# Reshaping an antibody against an XRE family regulator

The surface this antibody covered was a mostly helical, largely polar patch on an XRE family transcriptional regulator from Bacteroidales. It took in a helix near the N-terminus, the loops on either side and parts of neighbouring helices.

Target sequence: MNQIFIGKSIEYELRNQERSVVWLARKLNCNRTNIYKIFNRSTIDTELLLRISNVLQRNFFEEYINRLDFTKEADA

Starting antibody Fv: VH: QVQLVQSGAEVKKPGASVKVSCKASGYTITNSVIHWVRQAPGQGLEWMGRINVKNDLKKYAPRLQDRVTMTRDTSTSTVYMELSSLRSEDTAVYYCARFEPYSESYWGQGTTVTVSS VL: DVVMTQSPLSLPVTLGQPASISCKSSQSLATRSGWIFLNWFQQRPGQSPRRLIYWVDIRASGVPDRFSGSGSGTDFTLKISRVEAEDVGVYYCMQFGADSSTFGQGTRLEIK

The two are predicted to dock like this:
């Protein structure tokens, strides 16, 4: 199962939306350097993920929800 | 449960226009970027453009930008691709598609457009 | 505009043997952060395409692990470790760019 790299997903979505890094930095009330650091993170805290999801109007939590597996460990 | 359903086949004469619809069900389309891709008979895939349904921003393939228009209707969860000044070379199957990270890609069933004199 | 060039265009393969498909871009595909948004698609005869690989090397859901992607810069490869009969079809790479996206011309895989 492929590991989620959430920063890559966020950069991908920013390109999908034709939004600049400066625009996102302004919406998150931070600087451009902080945005590039986010892009390079495999995980971020859930409060930040919520803020980014709301700014981009994209449910990034679906990445994790789609990976839930309540039946797998019984067979291991 | 995500499904993209396209409008039916079209037969057109050269010089006319065609407008193909792509309706999403099983999710809210306003959070999607929808791509349009066509395939002429016996040929490869050709990317036509994409529309961000949330903000209505679009990118078109340079070779088609003078003839293609992509629009949205968020109230019906539908996007449209209109191709004008049709030529016989525009005969193809037209697909709408959504490419999500960490999930499946979703493709419409395809819409055959035939341009014949 | 970014041109994607695939080779070979026709790939006859003996069942059970490996296959390798090359895709080259006319310019680097990396973002400022170093990420590359390159996809591989499979189209079986008479079907809509389906995504095999995204972001160079990540298998899409439901894709067998005999498929793998690799590459960087301008050079990308799709490999099938052991070709099965169901793998017959045409394979496309696609770059997702800031201004446009581009498919390669396709590689037809056949069992010989």
């Amino acid at each position: 199962m492929n590991q989620i790299f959430i920063g890559k997903s966020i950069e991908y979505e920013l390109r999908n939306q034709e939004r600049s890094v400066v625009w996102l930095a302004r919406k998150l009330n931070c600087n451009r350097t902080n945005i590039y650091k986010i892009f390079n993170r495999s995980t971020i805290d859930t409060e930040l993920l919520l803020r980014i999801s709301n700014v981009l109007q994209r449910n990034f939590f679906e990445e994790y929800i789609n990976r839930l597996d309540f039946t797998k460990e019984a067979d291991a | 449960q995500v499904q993209l359903v396209q409008s039916g086949a079209e037969v057109k004469k050269p010089g006319a226009s065609v407008k193909v619809s792509c309706k999403a069900s099983g999710y809210t389309i306003t959070n999607s970027v929808i791509h349009w891709v066509r395939q002429a008979p016996g040929q490869g895939l050709e990317w036509m453009g994409r529309i961000n349904v949330k903000n209505d921003l679009k990118k078109y393939a340079p070779r088609l930008q003078d003839r293609v228009t992509m629009t949205r209707d968020t109230s019906t969860s539908t996007v449209y691709m209109e191709l004008s000044s049709l030529r016989s070379e525009d005969t193809a199957v037209y697909y709408c598609a959504r490419f999500e990270p960490y999930s499946e890609s979703y493709w419409g069933q395809g819409t055959t457009v035939t341009v014949s004199s | 505009d970014v041109v994607m060039t695939q080779s070979p265009l026709s790939l006859p393969v003996t069942l059970g043997q490996p296959a390798s498909i090359s895709c080259k871009s006319s310019q680097s595909l990396a973002t400022r952060s170093g990420w590359i948004f390159l996809n591989w698609f499979q189209q079986r005869p008479g079907q809509s395409p389906r995504r095999l690989i995204y972001w160079v090397d990540i298998r899409a859901s439901g894709v067998p692990d005999r498929f793998s992607g690799s590459g960087s810069g301008t050079d990308f490869t799709l490999k099938i470790s052991r070709v099965e009969a169901e793998d017959v079809g045409v394979y496309y790479c696609m770059q997702f760019g800031a201004d446009s996206s581009t498919f390669g011309q396709g590689t037809r895989l056949e069992i010989k």

Numbering runs sequentially along each chain, without an antibody numbering scheme. All structures and binding changes were computed, and none was confirmed by measurement. Each round applied substitutions to the best design so far, called the template.

## Round 1: Heavy-chain positions 31 and 59

The heavy-chain pair N31->T + K59->Y was predicted to underperform the template and was dropped. N31 had no stable contact, whereas K59 formed a salt bridge with target E18. Losing that charge pair is a plausible cause, but the variant could not be placed reliably on the target.

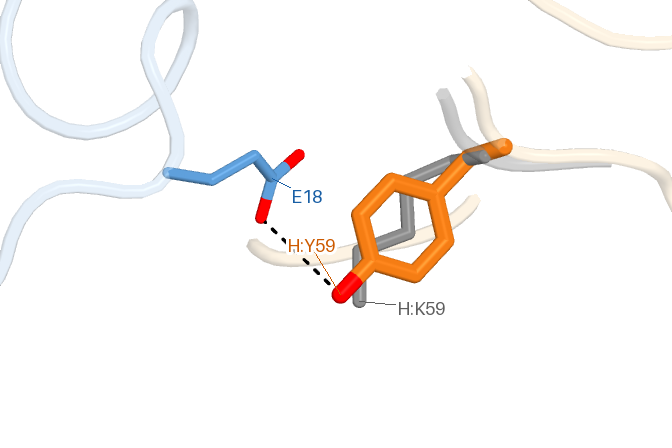
Heavy-chain K59->Y near target E18, with the old side chain gray, the new one orange and the target blue. Only one of the repeated predictions is pictured each time, with dashes for its possible hydrogen bonds; the description keeps to bonds found in a majority of the models.

## Round 2: Light-chain position 97

With light-chain G97->W, predicted binding stayed about where it was, and the template kept its glycine. Glycine had only grazed target R15, while tryptophan hydrogen-bonded to it through the binder's backbone. That gain may have been cancelled elsewhere: light-chain F96 lost its own backbone bond to R15, and heavy-chain K59 lost its salt bridge to target E18.

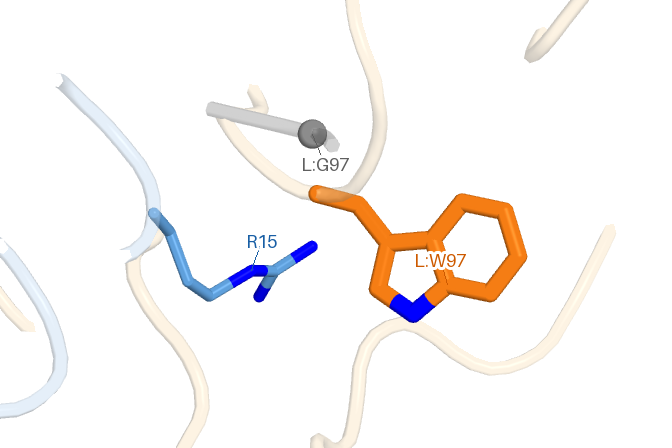
Light-chain G97->W beside target R15.

## Round 3: Light-chain positions 55, 58 and 98

In the model, light-chain W55->Y + I58->T + A98->K appeared neutral, leaving the template unchanged. Tryptophan had rested against target K8, S9 and Y12, while tyrosine reached only K8. The threonine and lysine preserved contacts with target N2 and R15, respectively. A smaller aromatic ring seemed tolerable in this combination.

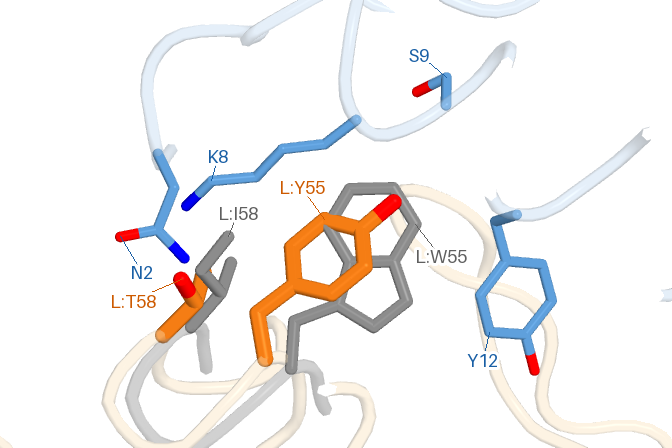
Light-chain W55->Y + I58->T with target N2, K8, S9 and Y12.

## Round 4: A lysine and two tryptophans

Heavy-chain K54->L + light-chain W35->L + W55->E ranked below the template in predicted binding. K54 had touched target Q57, W35 had covered target F5, K8 and N40, and W55 had lain along target K8, S9 and Y12. Removing two broad rings may have cost packing, though no trustworthy structure emerged to show it.

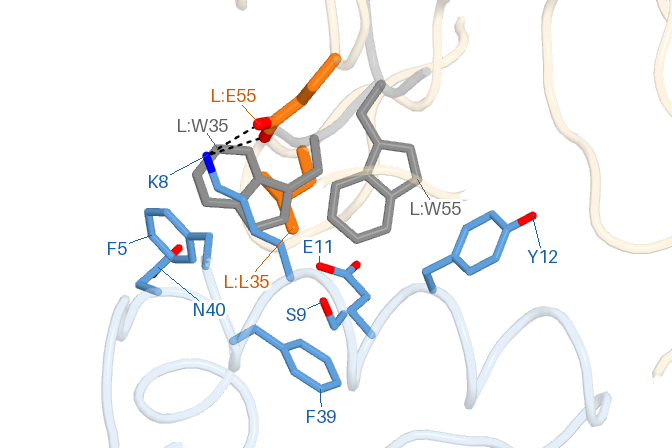
Light-chain W35->L + W55->E among target F5, K8, S9, Y12, F39 and N40.

## Round 5: Heavy-chain positions 55 and 58

When it came to heavy-chain N55->Y + K58->T, predicted binding got better, and both entered the template. Asparagine had scarcely reached target Q17. The longer tyrosine settled against it and hydrogen-bonded to the backbone of target L56. Position 58 went from no stable contact to brushing target E18. Tyrosine looks the likelier contributor, but neither substitution was tried alone.

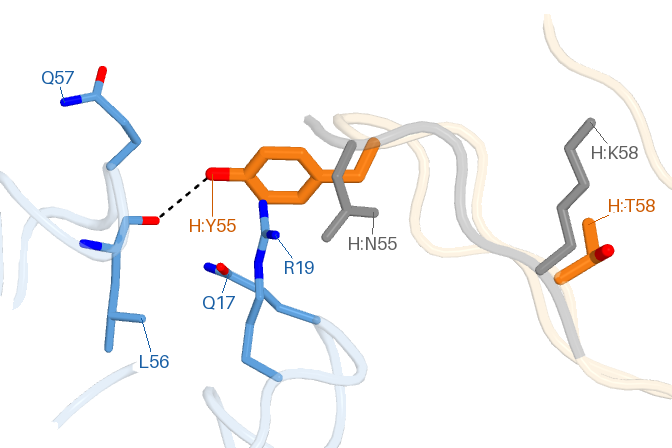
Heavy-chain N55->Y + K58->T with target Q17, R19, L56 and Q57.

## Round 6: A valine, a tyrosine and a serine

As modelled, heavy-chain V33->S + Y102->E + light-chain S33->H appeared to compromise binding severely. The valine had touched target N16, and the original serine had hydrogen-bonded to target E11. The tyrosine had lain against target I4 and E63, so a glutamate there might have been repelled by E63. Without a dependable structure, that remains a guess.

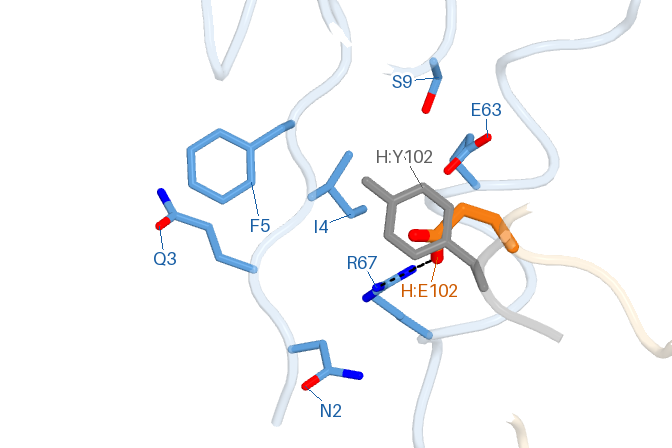
Heavy-chain Y102->E near target I4, F5, S9 and E63.

## Round 7: Light-chain position 35

Light-chain W35->N was predicted to outperform the template and was carried forward. Asparagine gave up the ring's contact with target F5, but still touched target K8 and bonded to the backbone of target F39. It also added a hydrogen bond to target E11, suggesting that a compact amide suited this polar spot.

Further hydrogen bonds appeared, from heavy-chain K54 to the target Q57 backbone, heavy-chain Y102 to target S9, and the light-chain S33 backbone to target N40.

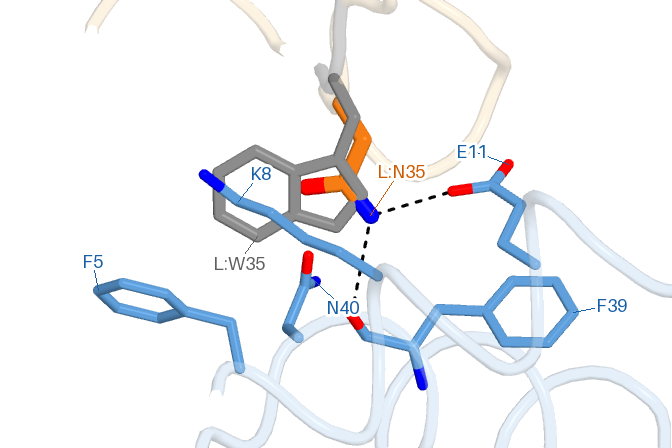
Light-chain W35->N with target F5, K8, E11, F39 and N40.

## Round 8: A leucine and a tryptophan

With heavy-chain L57->T + light-chain W55->I, predicted binding got far worse. Threonine traded leucine's packing against target Q17 and E18 for a hydrogen bond to E18. Nearby, heavy-chain N52, K54 and Y55 lost their existing bonds to the target backbone, despite some new contacts. Isoleucine kept target K8 and Y12 but lost S9. The disturbed heavy-chain loop, the missing aromatic ring or both could be responsible.

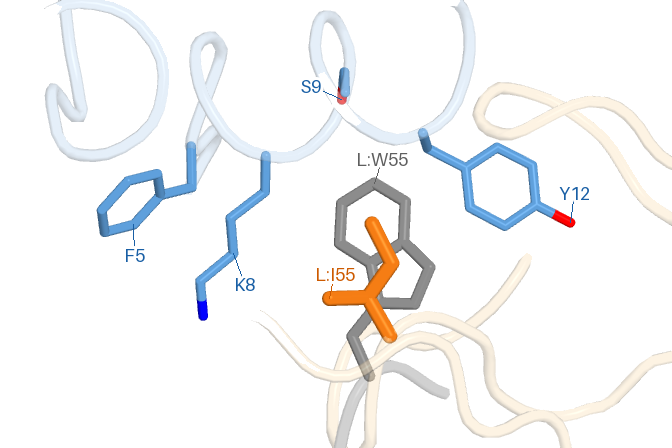
Light-chain W55->I with target F5, K8, S9 and Y12.

## Round 9: Three aliphatic replacements

By prediction, heavy-chain L57->I + Y102->L + light-chain F37->I weakened binding sharply. Heavy-chain I57 held target E18 but lost Q17, and light-chain I37 held target Y12 but lost E11. Heavy-chain L102 touched only target S9, without tyrosine's hydrogen bonds. Contacts thinned at every changed site, so this round could not assign blame.

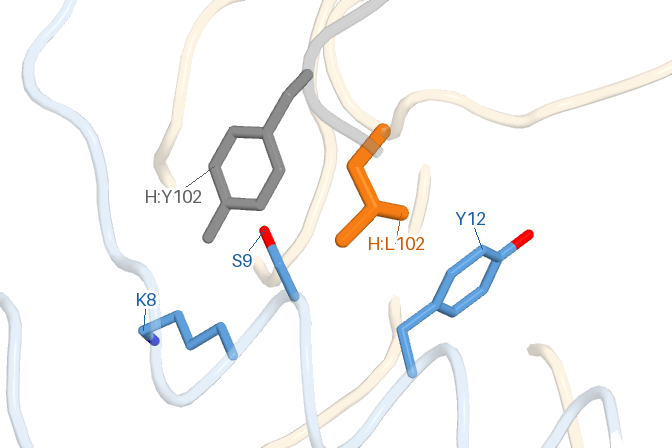
Heavy-chain Y102->L near target K8, S9 and Y12, with the old binder laid onto the new pose.

## Round 10: Both CDR3 loops

The set heavy-chain P101->L + Y102->W + light-chain G97->A fell short of the template in computed binding. Leucine added target S9 to proline's contact with Y12, and alanine's backbone bonded to target R15. Tryptophan spread over target S9, R58, F60, E62 and E63, but lacked tyrosine's hydrogen bonds. Broader contact brought no benefit, and the structure did not clearly explain why.

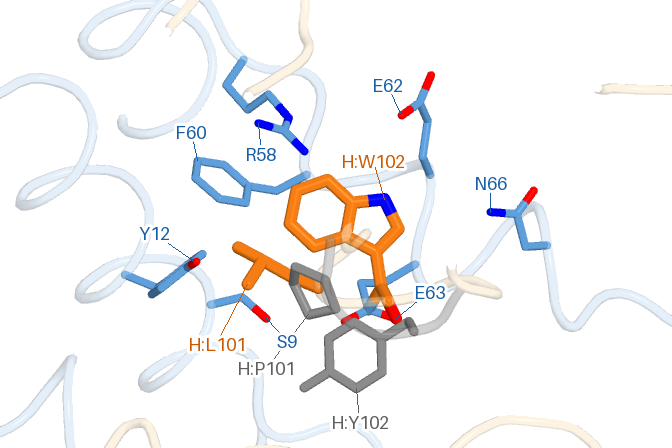
Heavy-chain P101->L + Y102->W with target S9, Y12, R58, F60, E62 and E63.

## Round 11: Heavy-chain position 102

For heavy-chain Y102->L alone, predicted binding held about steady, and tyrosine stayed in the template. Leucine still touched target E63, but lost target I4 and the hydrogen bonds to target F5 and S9. Those bonds were apparently dispensable, which points to the other substitutions, or the combination, as the trouble in round 9.

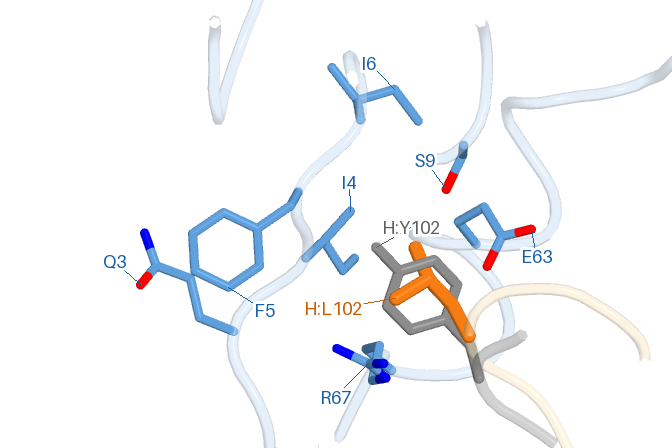
Heavy-chain Y102->L near target I4, F5, S9 and E63.

## Round 12: A lysine and a phenylalanine

In the calculations, heavy-chain K54->L + light-chain F37->Y appeared to compromise binding. Tyrosine kept phenylalanine's contacts with target E11 and Y12, adding hydrogen bonds to E11 and the target K8 backbone. Leucine, however, lost lysine's bond to the target Q57 backbone and hardly reached that residue. This loss is a reasonable suspect, though it was not isolated.

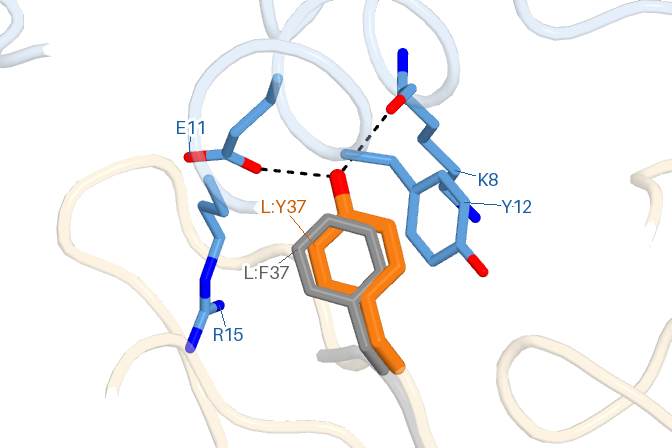
Light-chain F37->Y with target K8, E11, Y12 and R15.

## Round 13: Light-chain position 33

Light-chain S33->P was predicted to underperform the template. Serine had touched target F39 and hydrogen-bonded to target E11 and, through its backbone, N40. Proline merely leaned on target Y36. Lacking both a hydroxyl and a backbone NH, and restricting the loop's shape, it probably could not sustain this polar network.

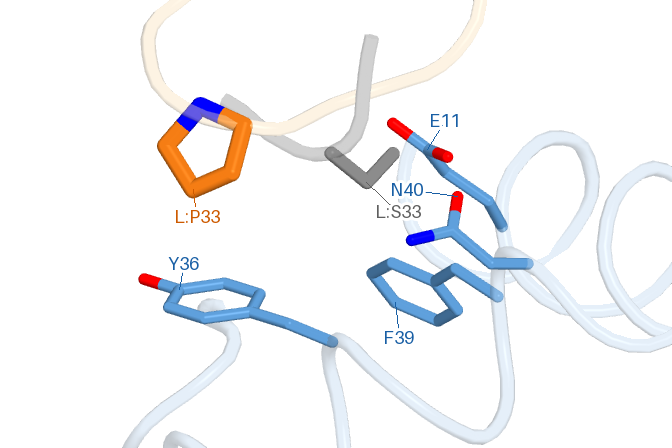
Light-chain S33->P with target E11, Y36, F39 and N40.

## Round 14: A proline, an isoleucine and a phenylalanine

With heavy-chain P101->V + light-chain I58->Q + F96->D, predicted binding improved, and all three joined the template. Valine kept proline's contact with target Y12, while glutamine retained target F5 but lost N2.

Phenylalanine had rested against target Y12 and R15. Aspartate preserved its backbone bond to R15, and added a salt bridge to R15 and a hydrogen bond to Y12. Heavy-chain R50 also gained a salt bridge to target E18, though it now sat near the like-charged R15. Better charge pairing may explain the gain, but credit belongs to the set.

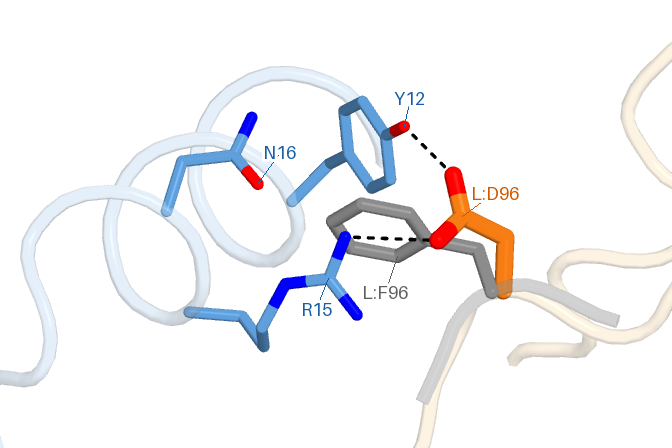
Light-chain F96->D with target Y12, R15 and N16.

## Round 15: CDR-H3 and CDR-L1

As computed, heavy-chain Y102->P + light-chain R32->E + F37->Y appeared neutral, so the template stood. Proline kept none of the old tyrosine's contacts. Glutamate removed a positive charge near the target's own R32 and hydrogen-bonded to target Y36, while light-chain Y37 again bonded to target E11 and the K8 backbone. Light-chain gains may have balanced heavy-chain losses.

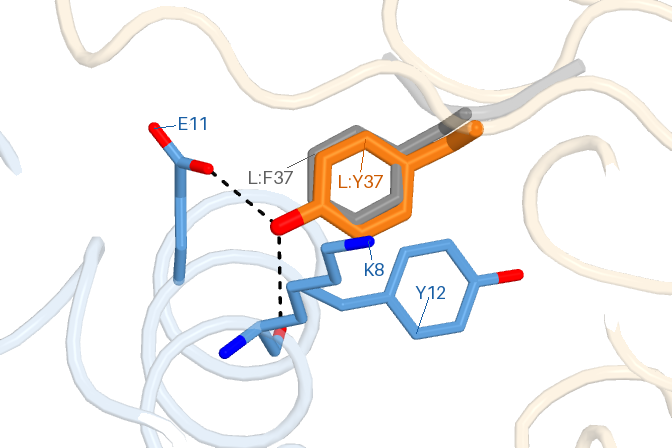
Light-chain F37->Y with target K8, E11 and Y12.

## The resulting design

The best design came from round 14 and was predicted to bind far better than the start. It carried heavy-chain N55->Y + K58->T + P101->V and light-chain W35->N + I58->Q + F96->D.

Final sequence: VH: QVQLVQSGAEVKKPGASVKVSCKASGYTITNSVIHWVRQAPGQGLEWMGRINVKYDLTKYAPRLQDRVTMTRDTSTSTVYMELSSLRSEDTAVYYCARFEVYSESYWGQGTTVTVSS VL: DVVMTQSPLSLPVTLGQPASISCKSSQSLATRSGNIFLNWFQQRPGQSPRRLIYWVDQRASGVPDRFSGSGSGTDFTLKISRVEAEDVGVYYCMQDGADSSTFGQGTRLEIK

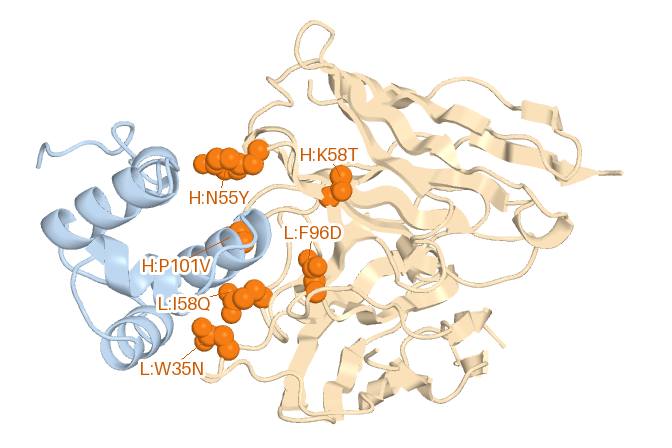
The final complex, with the target pale blue, the binder pale orange and side chains that differ from the start as orange spheres.

## What this target wants

The predictions favored polar partners along the target helix bearing K8, E11, Y12 and R15. The cleanest evidence supported asparagine over tryptophan at light-chain 35 and serine over proline at light-chain 33. Grouped substitutions also supported aspartate at light-chain 96, facing target R15, and tyrosine at heavy-chain 55, reaching target Q17 and L56.

More tentatively, they favored keeping heavy-chain K54 beside target Q57, heavy-chain L57 and K59 beside target E18, and aromatic rings at light-chain 37 and 55 against the helix. Heavy-chain 102 tolerated leucine, although sets placing glutamate or tryptophan there fared worse.

The predictions argued against proline at light-chain 33 and, less firmly, against removing those lysines or rings or reshaping heavy-chain L57. Extra bulk alone was no reliable help: the favored designs matched the target's charges and offered hydrogen bonds to its side chains and exposed backbone.